The chemical problem at this site was its mixture. Greasy side chains lay beside glutamines, an acid and a histidine, and stretches of exposed backbone offered hydrogen bonds that only a well-placed polar group could take. A binder had to cover the greasy parts without burying polar groups unsatisfied. The target was the tail completion protein from a prokaryotic dsDNA virus, and the binder was a small three-helix protein. Every structure and every outcome below came from computation; nothing was measured at the bench.

Target sequence: MGSTERTILTRVKSQLATINGGDSYNYDFSTADAVAIGSLHVGVAPRAPGIYLYPLNIQSSRNAGRTLLRNYDRELTIQIDVFVPRTAEGADNAVLAAVDAVSDVMKVLENDPEVNGTARDVELDVSAFDGEQIQLPGYGVGTIQMHIEYTERRGA

Starting binder sequence: PSVEEFLERFSELMEEYKEYVQKVREGALSDEERRRLNERLLPLFEEFESMVDELLEHPEELSEEEYKELRKIKTIIEFILRMLRAN

Predicted starting complex, target first:
Amino acid sequence: MGSTERTILTRVKSQLATINGGDSYNYDFSTADAVAIGSLHVGVAPRAPGIYLYPLNIQSSRNAGRTLLRNYDRELTIQIDVFVPRTAEGADNAVLAAVDAVSDVMKVLENDPEVNGTARDVELDVSAFDGEQIQLPGYGVGTIQMHIEYTERRGA
Amino acid sequence: PSVEEFLERFSELMEEYKEYVQKVREGALSDEERRRLNERLLPLFEEFESMVDELLEHPEELSEEEYKELRKIKTIIEFILRMLRAN
């Protein structure tokens, strides 16, 4: 048994890996190692199509609870970085490829808004841009911050 | 700084970052040289993160176009910081 946060990260990784390029999706992230926990390193070409995810932050506050058990309201923020190859020349084509990729990601994450029953709520903040802006020419880049609200119970 | 001064200085920083990335990809850096460049660039991008955040705290002083550009730059800076910290 791992932490709640490990369970959430593992579930999100497995959800993203179900994006398989079928009729419902623009890209295939289901191949081996397409979805990885960790950050891209400087100068390394990303796996494309590929997704890198990692935790950024946990915010926690004590629930104003009426119970004997201590409940903590928490928000885990997961960074999800998405890379896809540009389909044609030009900056517009990199951005459009990225838009399609983040659309696939949003679709799969929004189909499980409780993260397999571990979360009360999920919110996504999404951007898409040309990889040349970060010295990754030839890629569309998507960034998603996934904000996951959940309650952690502790004994008094 | 003003938005104009910030954009000019950020462009200079991005040229330095571009050179670093090119050298890494060409295998032109020893491990020590790569580490030194990473240690130099990280606090510079952190400083620019602070500057862009400060500018964005006063959106009433920004045109719509300036606001959009600064928001894009903030995303770029955050992305680059993540990669620099991973090294």

In the starting model, the binder met the target with helices 1 and 3. On helix 1, Y17, K18 and V21 lay against the target's Q135, Y20 covered V42, and R25 rested on G43 while hydrogen-bonding to the backbone of Q135. On helix 3, F79 sat among D81, F83, F129, I134, V141 and T143 of the target, with I76 and I80 near I134. R82 paired with the acid D81, M83 covered L40, and the chain end, A86 and N87, met H41 and V42. This was the first baseline.

The first variant carried F to Y at position 10 and F to V at position 79. In this double variant, predicted recognition of the target was better, and it became the new baseline. Y10, like F10, had no steady contact with the target. At 79, the large ring had touched six target residues, while the smaller valine kept only F129. Nearby, the binder's M83 gained I134, and R82 exchanged a hydrogen bond to Y54 for one to Q79. The loss of contact at 79 does not explain the gain, and the two mutations were not separated.

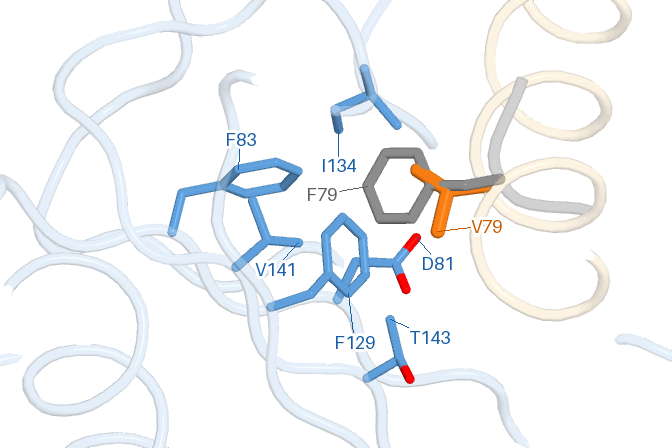
Close-up of F to V at position 79, old side chain gray and new one orange, with target residues D81, F83, F129, I134, V141 and T143 in blue. The close-ups each come from a single predicted structure, whose polar contacts are dashed; the text counts only contacts that most of the models share.

Next came M to Y at position 83 with A to Y at position 86, both near the end of helix 3. Against the target, this form was predicted to perform worse than the baseline, which stayed in place. M83 had covered L40, V42 and I134; Y83 kept L40 and I134 but lost V42. A86 had touched H41 and bonded to it through its own backbone; Y86 spread over G38, S39 and H41 without that bond. N87 also lost its bond to the backbone of V42. Two bulky rings probably disturbed a closely fitted chain end.

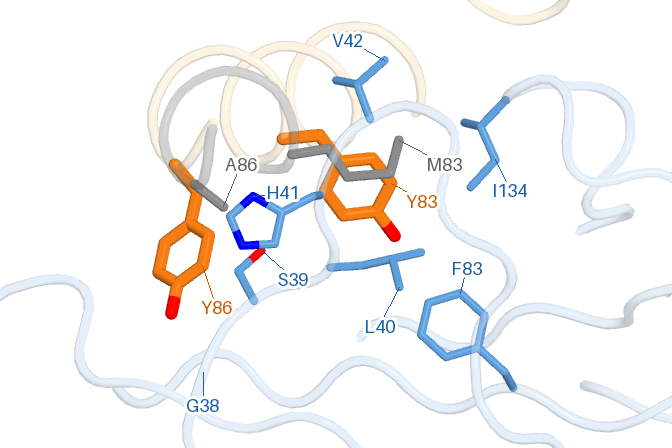
Close-up of M to Y at position 83 and A to Y at position 86, with target residues G38, S39, L40, H41, V42, F83 and I134.

The third variant changed helix 1 at three places: M to E at position 14, Y to F at position 17 and K to M at position 18. Scored against the baseline, the computed verdict was a loss, and the mutations were dropped. E14 made only the marginal contact with Q133 that M14 had made. F17 kept Q135 and added V42, and M18 stayed on Q135. With contacts nearly unchanged, the likelier cost was polarity: F17 and M18 both gave up polar groups beside a polar glutamine.

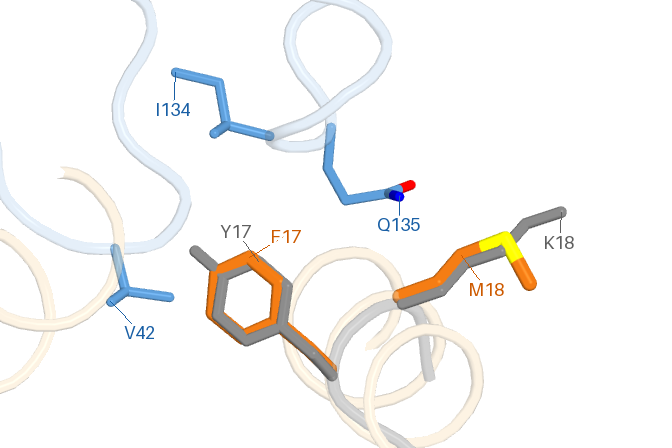
Close-up of Y to F at position 17 and K to M at position 18, with target residues V42, I134 and Q135.

Y to R at position 17 was then combined with I to Y at position 80. This variant bound the target far worse, probably, and the baseline stood. Before the change, Y17 lay on Q135 and I80 on I134. Afterward the model could not place either new side chain reliably, so there were no new contacts to interpret. One plausible reason is that a larger, more polar tyrosine suited the space beside I134 less well than isoleucine.

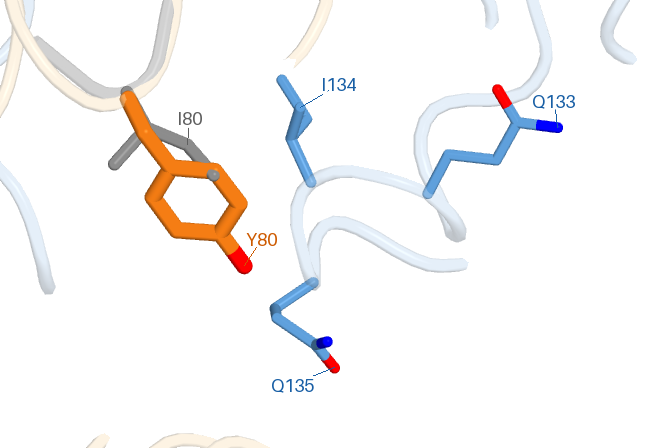
Close-up of I to Y at position 80, with target residues Q133, I134 and Q135.

The next pair was Y to I at position 20 and T to A at position 75. In this variant, recognition of the target was much poorer by prediction, and neither mutation was kept. Y20 had covered V42; I20 reached nothing steadily. T75 had rested on F129 and T143, and A75 made only glancing contact there. V79 lost F129, and N87 lost V42 altogether. The shorter, non-aromatic side chain at 20 probably left V42 uncovered, though the change at 75 may have contributed.

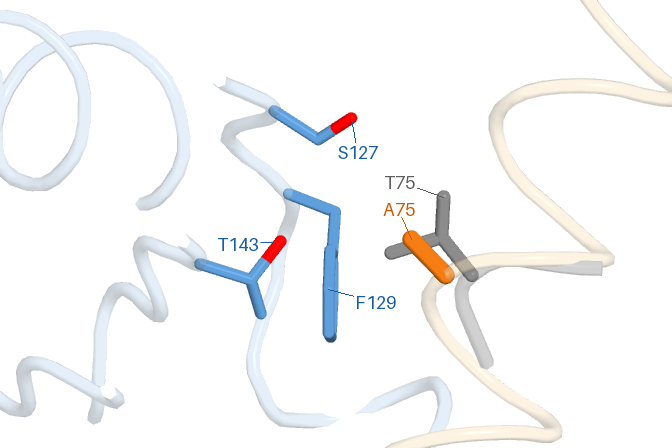
Close-up of T to A at position 75, with target residues S127, F129 and T143.

Three polar positions were changed together: E to K at position 4, K to Q at position 72 and N to Q at position 87. Against the target, the triple variant was predicted to perform on a par with the baseline, which was retained. K4 touched nothing, as E4 had not. Q72 gained a hydrogen bond to Q133, where K72 had made only slight contact. N87 had bonded to H41 and to the backbone of V42; Q87 kept only its packing on V42, while R34 picked up a bond to that same backbone. The bonds gained and lost may have roughly balanced.

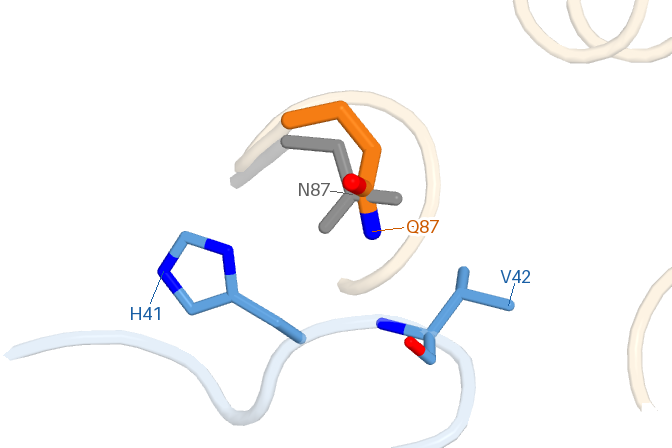
Close-up of N to Q at position 87, with target residues H41 and V42.

Another triple followed: Y to T at position 20, R to F at position 25 and N to V at position 87. Scored by the same computation, it was a large loss, and the baseline did not change. T20 lost V42. F25 touched more of the target than R25 had, reaching G43, V44, A45 and L136, but it could not replace the arginine's hydrogen bond to the backbone of Q135. V87 lost both of asparagine's bonds and barely met H41. The added greasy contact at 25 probably did not repay the lost polar bonds and the uncovered V42.

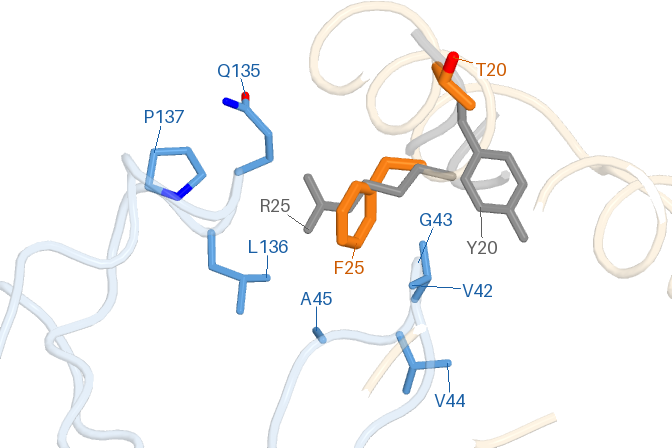
Close-up of R to F at position 25 and Y to T at position 20, with target residues V42, G43, V44, A45, Q135, L136 and P137.

Helix 1 was altered again with K to F at position 18, Y to H at position 20 and R to A at position 25. This variant bound the target far worse, probably, and was set aside. F18 covered Q133, I134 and Q135, more than K18 had. H20, however, only grazed V42, and A25 lost the bond to the backbone of Q135 along with most of its contact with G43. Y17 also came away from Q135. As before, extra contact from one ring probably could not offset the lost polar bond.

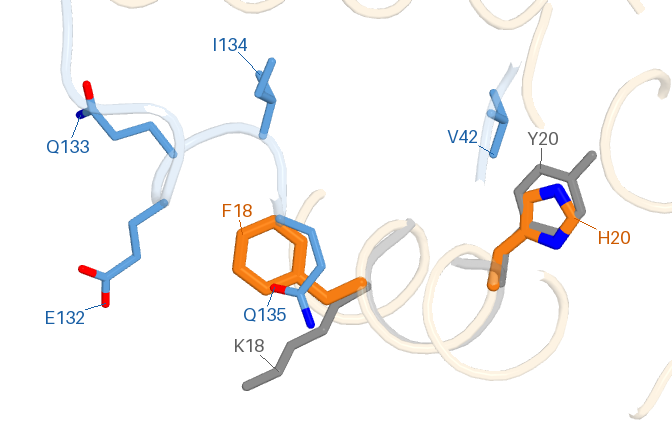
Close-up of K to F at position 18 and Y to H at position 20, with target residues V42, E132, Q133, I134 and Q135.

The next variant joined M to Y at position 14, K to N at position 18 and T to D at position 75. In it, predicted recognition of the target was poorer, so the baseline remained. Y14 looked productive: it packed on Q133 and Q135 and hydrogen-bonded to Q135 and to the backbone of E132, Q133 and Q135. N18 stayed on Q135. D75 gained a bond to S127 but lost T143. One possible cost was placing a charged acid beside the greasy ring of F129, but the contacts alone do not settle it.

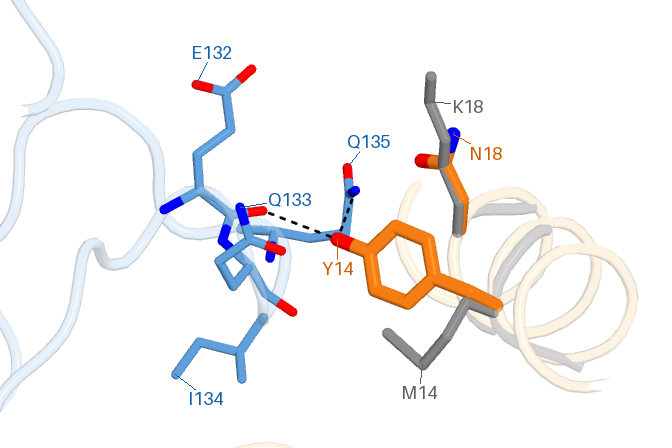
Close-up of M to Y at position 14 and K to N at position 18, with target residues E132, Q133, I134 and Q135.

On helix 3 and the chain end, T to Y at position 75, M to K at position 83 and N to M at position 87 were tried together. Against the target, this form was predicted to perform far worse than the baseline, which was kept. Y75 bonded to D125 and packed on S127 but left F129 and T143. K83 merely skimmed the greasy residues that M83 had covered, and M87 lost asparagine's bonds to H41 and the backbone of V42. A charged lysine was probably a poor match for L40, V42 and I134.

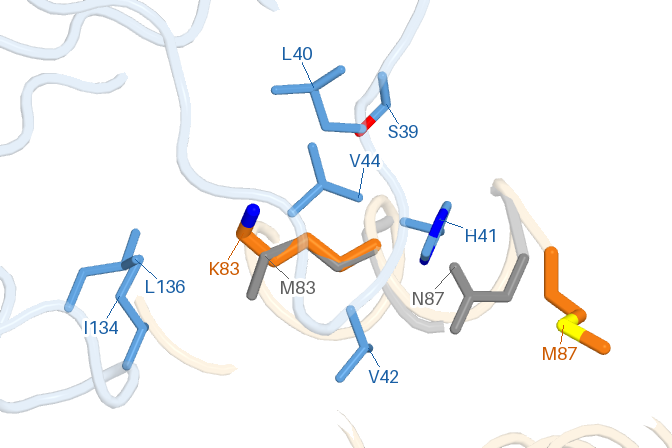
Close-up of M to K at position 83 and N to M at position 87, with target residues S39, L40, H41, V42, V44, I134 and L136.

Y to K at position 17 was paired with K to W at position 72. Scored as a prediction, the pair was a large loss, and the baseline held. K17 replaced packing on Q135 with hydrogen bonds to Q135 and to the backbone of I134. W72 packed on F129 and Q133 and bonded to Q133. Around them, R25 came off G43, T75 off F129 and M83 off I134. The new contacts looked favorable in themselves, so the damage may have come from this wider loosening.

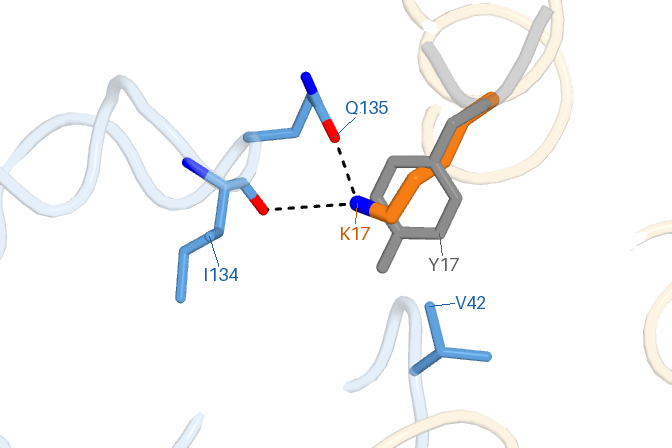
Close-up of Y to K at position 17, with target residues V42, I134 and Q135.

Then came K to Y at position 18, V to H at position 24 and A to H at position 86. The variant bound the target much worse, probably, and was not carried forward. Y18 stayed on Q135. H24 gained a bond to the backbone of V42 and packed on G43. H86 kept the backbone bond to H41 but moved its packing to S39 and Y54, while N87 lost its bond to H41 and M83 lost I134. The bulkier residue at 86 may have pushed its neighbors out of place.

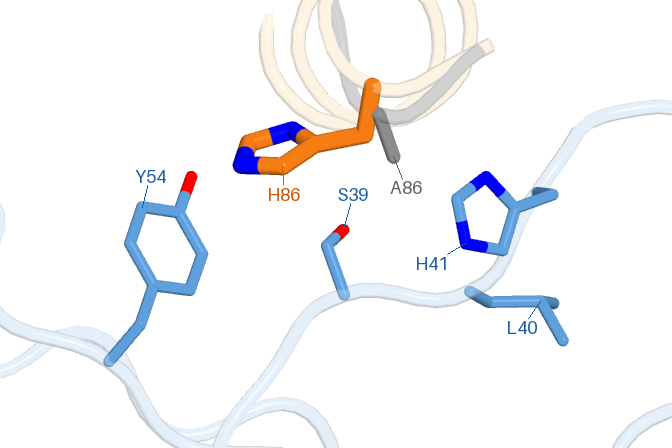
Close-up of A to H at position 86, with target residues S39, L40, H41 and Y54.

A milder set followed: K to N at position 18, I to V at position 76 and A to N at position 86. In this variant, recognition of the target was predicted to be poorer, and the baseline stayed. N18 packed on Q135 and bonded to it. V76 kept all of I76's contacts with F129, Q133 and I134. N86 bonded to H41 and to the backbone of S39, but the binder's own backbone bond to H41 was gone, and Y17 lost Q135. The contacts give no clear reason for the loss.

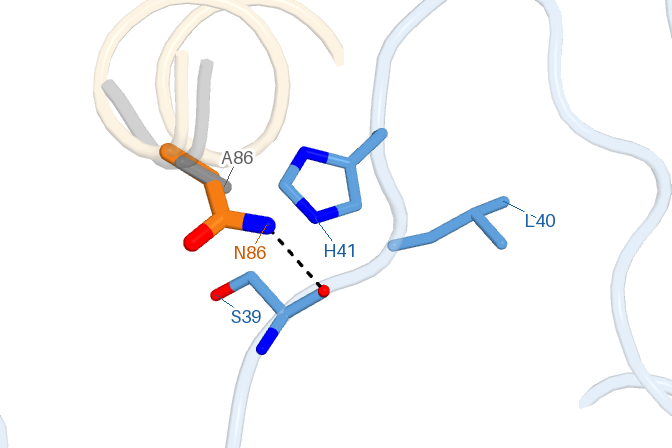
Close-up of A to N at position 86, with target residues S39, L40 and H41.

M to K at position 14 was next, together with N to S at position 87. Against the target, the pair was predicted to perform better than the baseline and took its place. M14 had scarcely met Q133; K14 hydrogen-bonded to its backbone. S87 gave up asparagine's bond to H41 but kept the bond to the backbone of V42 and the packing there. Some packing by I76, M83 and A86 was lost. The new polar bond at 14 probably helped, though the two mutations were not tested apart.

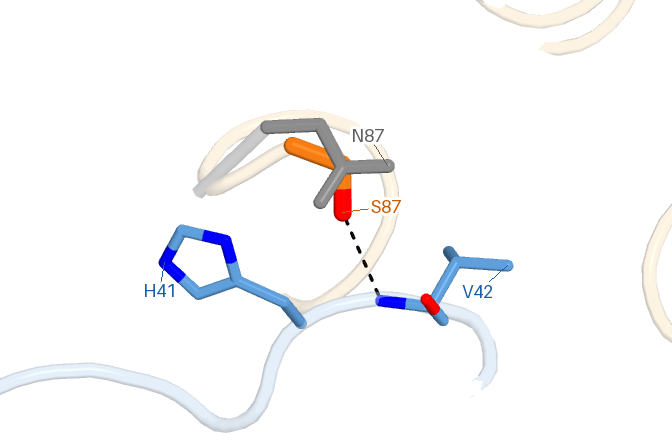
Close-up of N to S at position 87, with target residues H41 and V42.

On this new baseline, E to R at position 61, T to G at position 75 and E to L at position 78 were combined. Scored by prediction, the verdict was a gain, and the triple became the baseline. R61, like E61, touched nothing. G75 made only faint contact where T75 had packed on F129 and T143. E78 had been idle; L78 packed on Q145, and its backbone bonded to Q79. K14 now packed on Q133 and Y17 on I134, although R82 lost its salt bridge with D81. The fresh contacts at 78 may have contributed, but no single mutation can be credited.

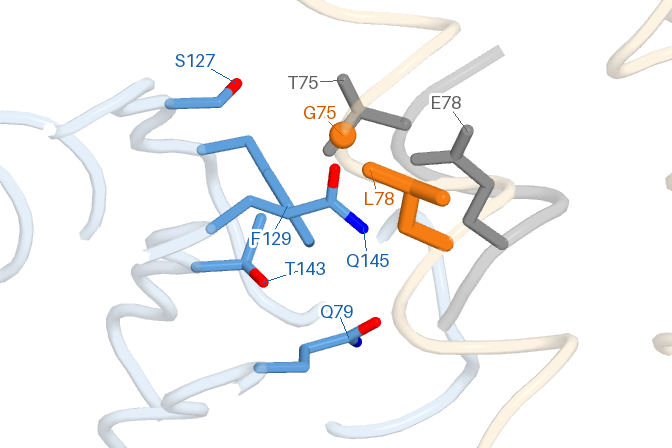
Close-up of T to G at position 75 and E to L at position 78, with target residues Q79, S127, F129, T143 and Q145.

The last variant carried S to A at position 11, Y to F at position 20 and L to I at position 42. It bound the target about equally well, probably, so the baseline was left as it was. Positions 11 and 42 had no steady contact before or after. F20 packed on V42 just as Y20 had, which suggests that the aromatic ring mattered more there than the hydroxyl. L84 also regained V42, and A86 regained its backbone bond to H41, with no visible benefit.

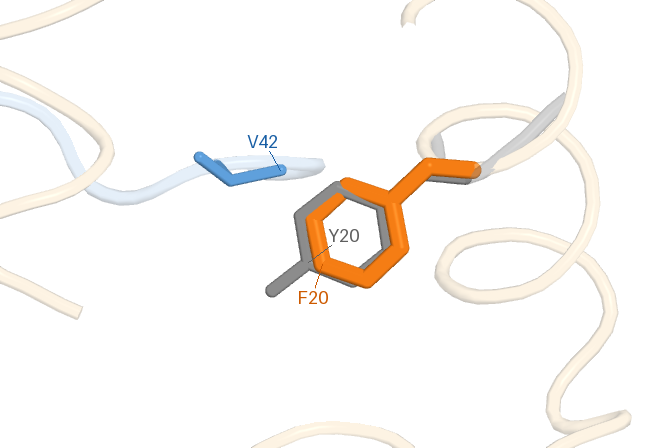
Close-up of Y to F at position 20, with target residue V42.

The overall best was therefore the variant with R61, G75 and L78, built on Y10, V79, K14 and S87. It was predicted to bind far better than the starting design, through a confidently modeled interface.

Final binder sequence: PSVEEFLERYSELKEEYKEYVQKVREGALSDEERRRLNERLLPLFEEFESMVDELLEHPERLSEEEYKELRKIKGIILVILRMLRAS

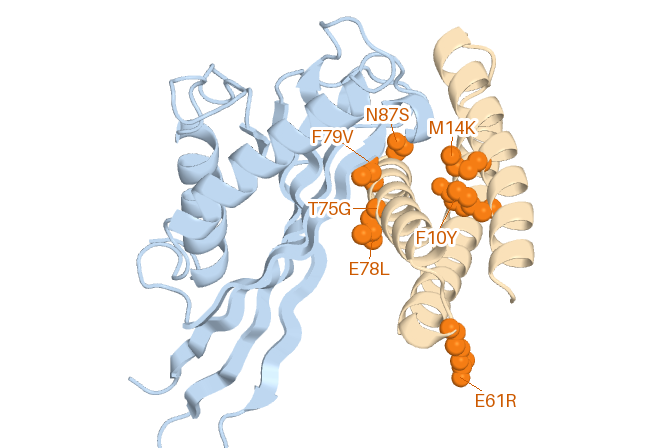
The whole final complex, target pale blue and binder pale orange, with the side chains that differ from the start shown as orange spheres.

Taken together, the predictions favored a binder that met this target with two helices and a polar chain end. On helix 1, position 20 called for an aromatic ring over V42: F matched Y, while I, T and H all appeared in much poorer variants. Position 25 favored arginine, which bonded to the backbone of Q135; F and A came with large losses. Y17 and K18 beside Q135 were best left alone, since every variant that changed either one fell behind, though always with other mutations present. At 14, lysine came with a gain, and E and Y with losses.

On helix 3, the predictions favored greasy, unbranched M83 over L40 and I134, I80 against I134, and small A86 near H41; larger or polar replacements at these places accompanied losses. V79 and L78 arrived in improved variants, but their separate worth is unknown. Position 75 gave no simple rule: glycine came with a gain, but alanine, nearly as small, came with a large loss. At 87, polar S, N and Q were tolerated or better, while greasy V and M accompanied large losses. What to avoid, then, was greasy bulk where the target's backbone wanted a hydrogen bond, charge over its greasy patch, and the assumption that more contact means stronger predicted binding.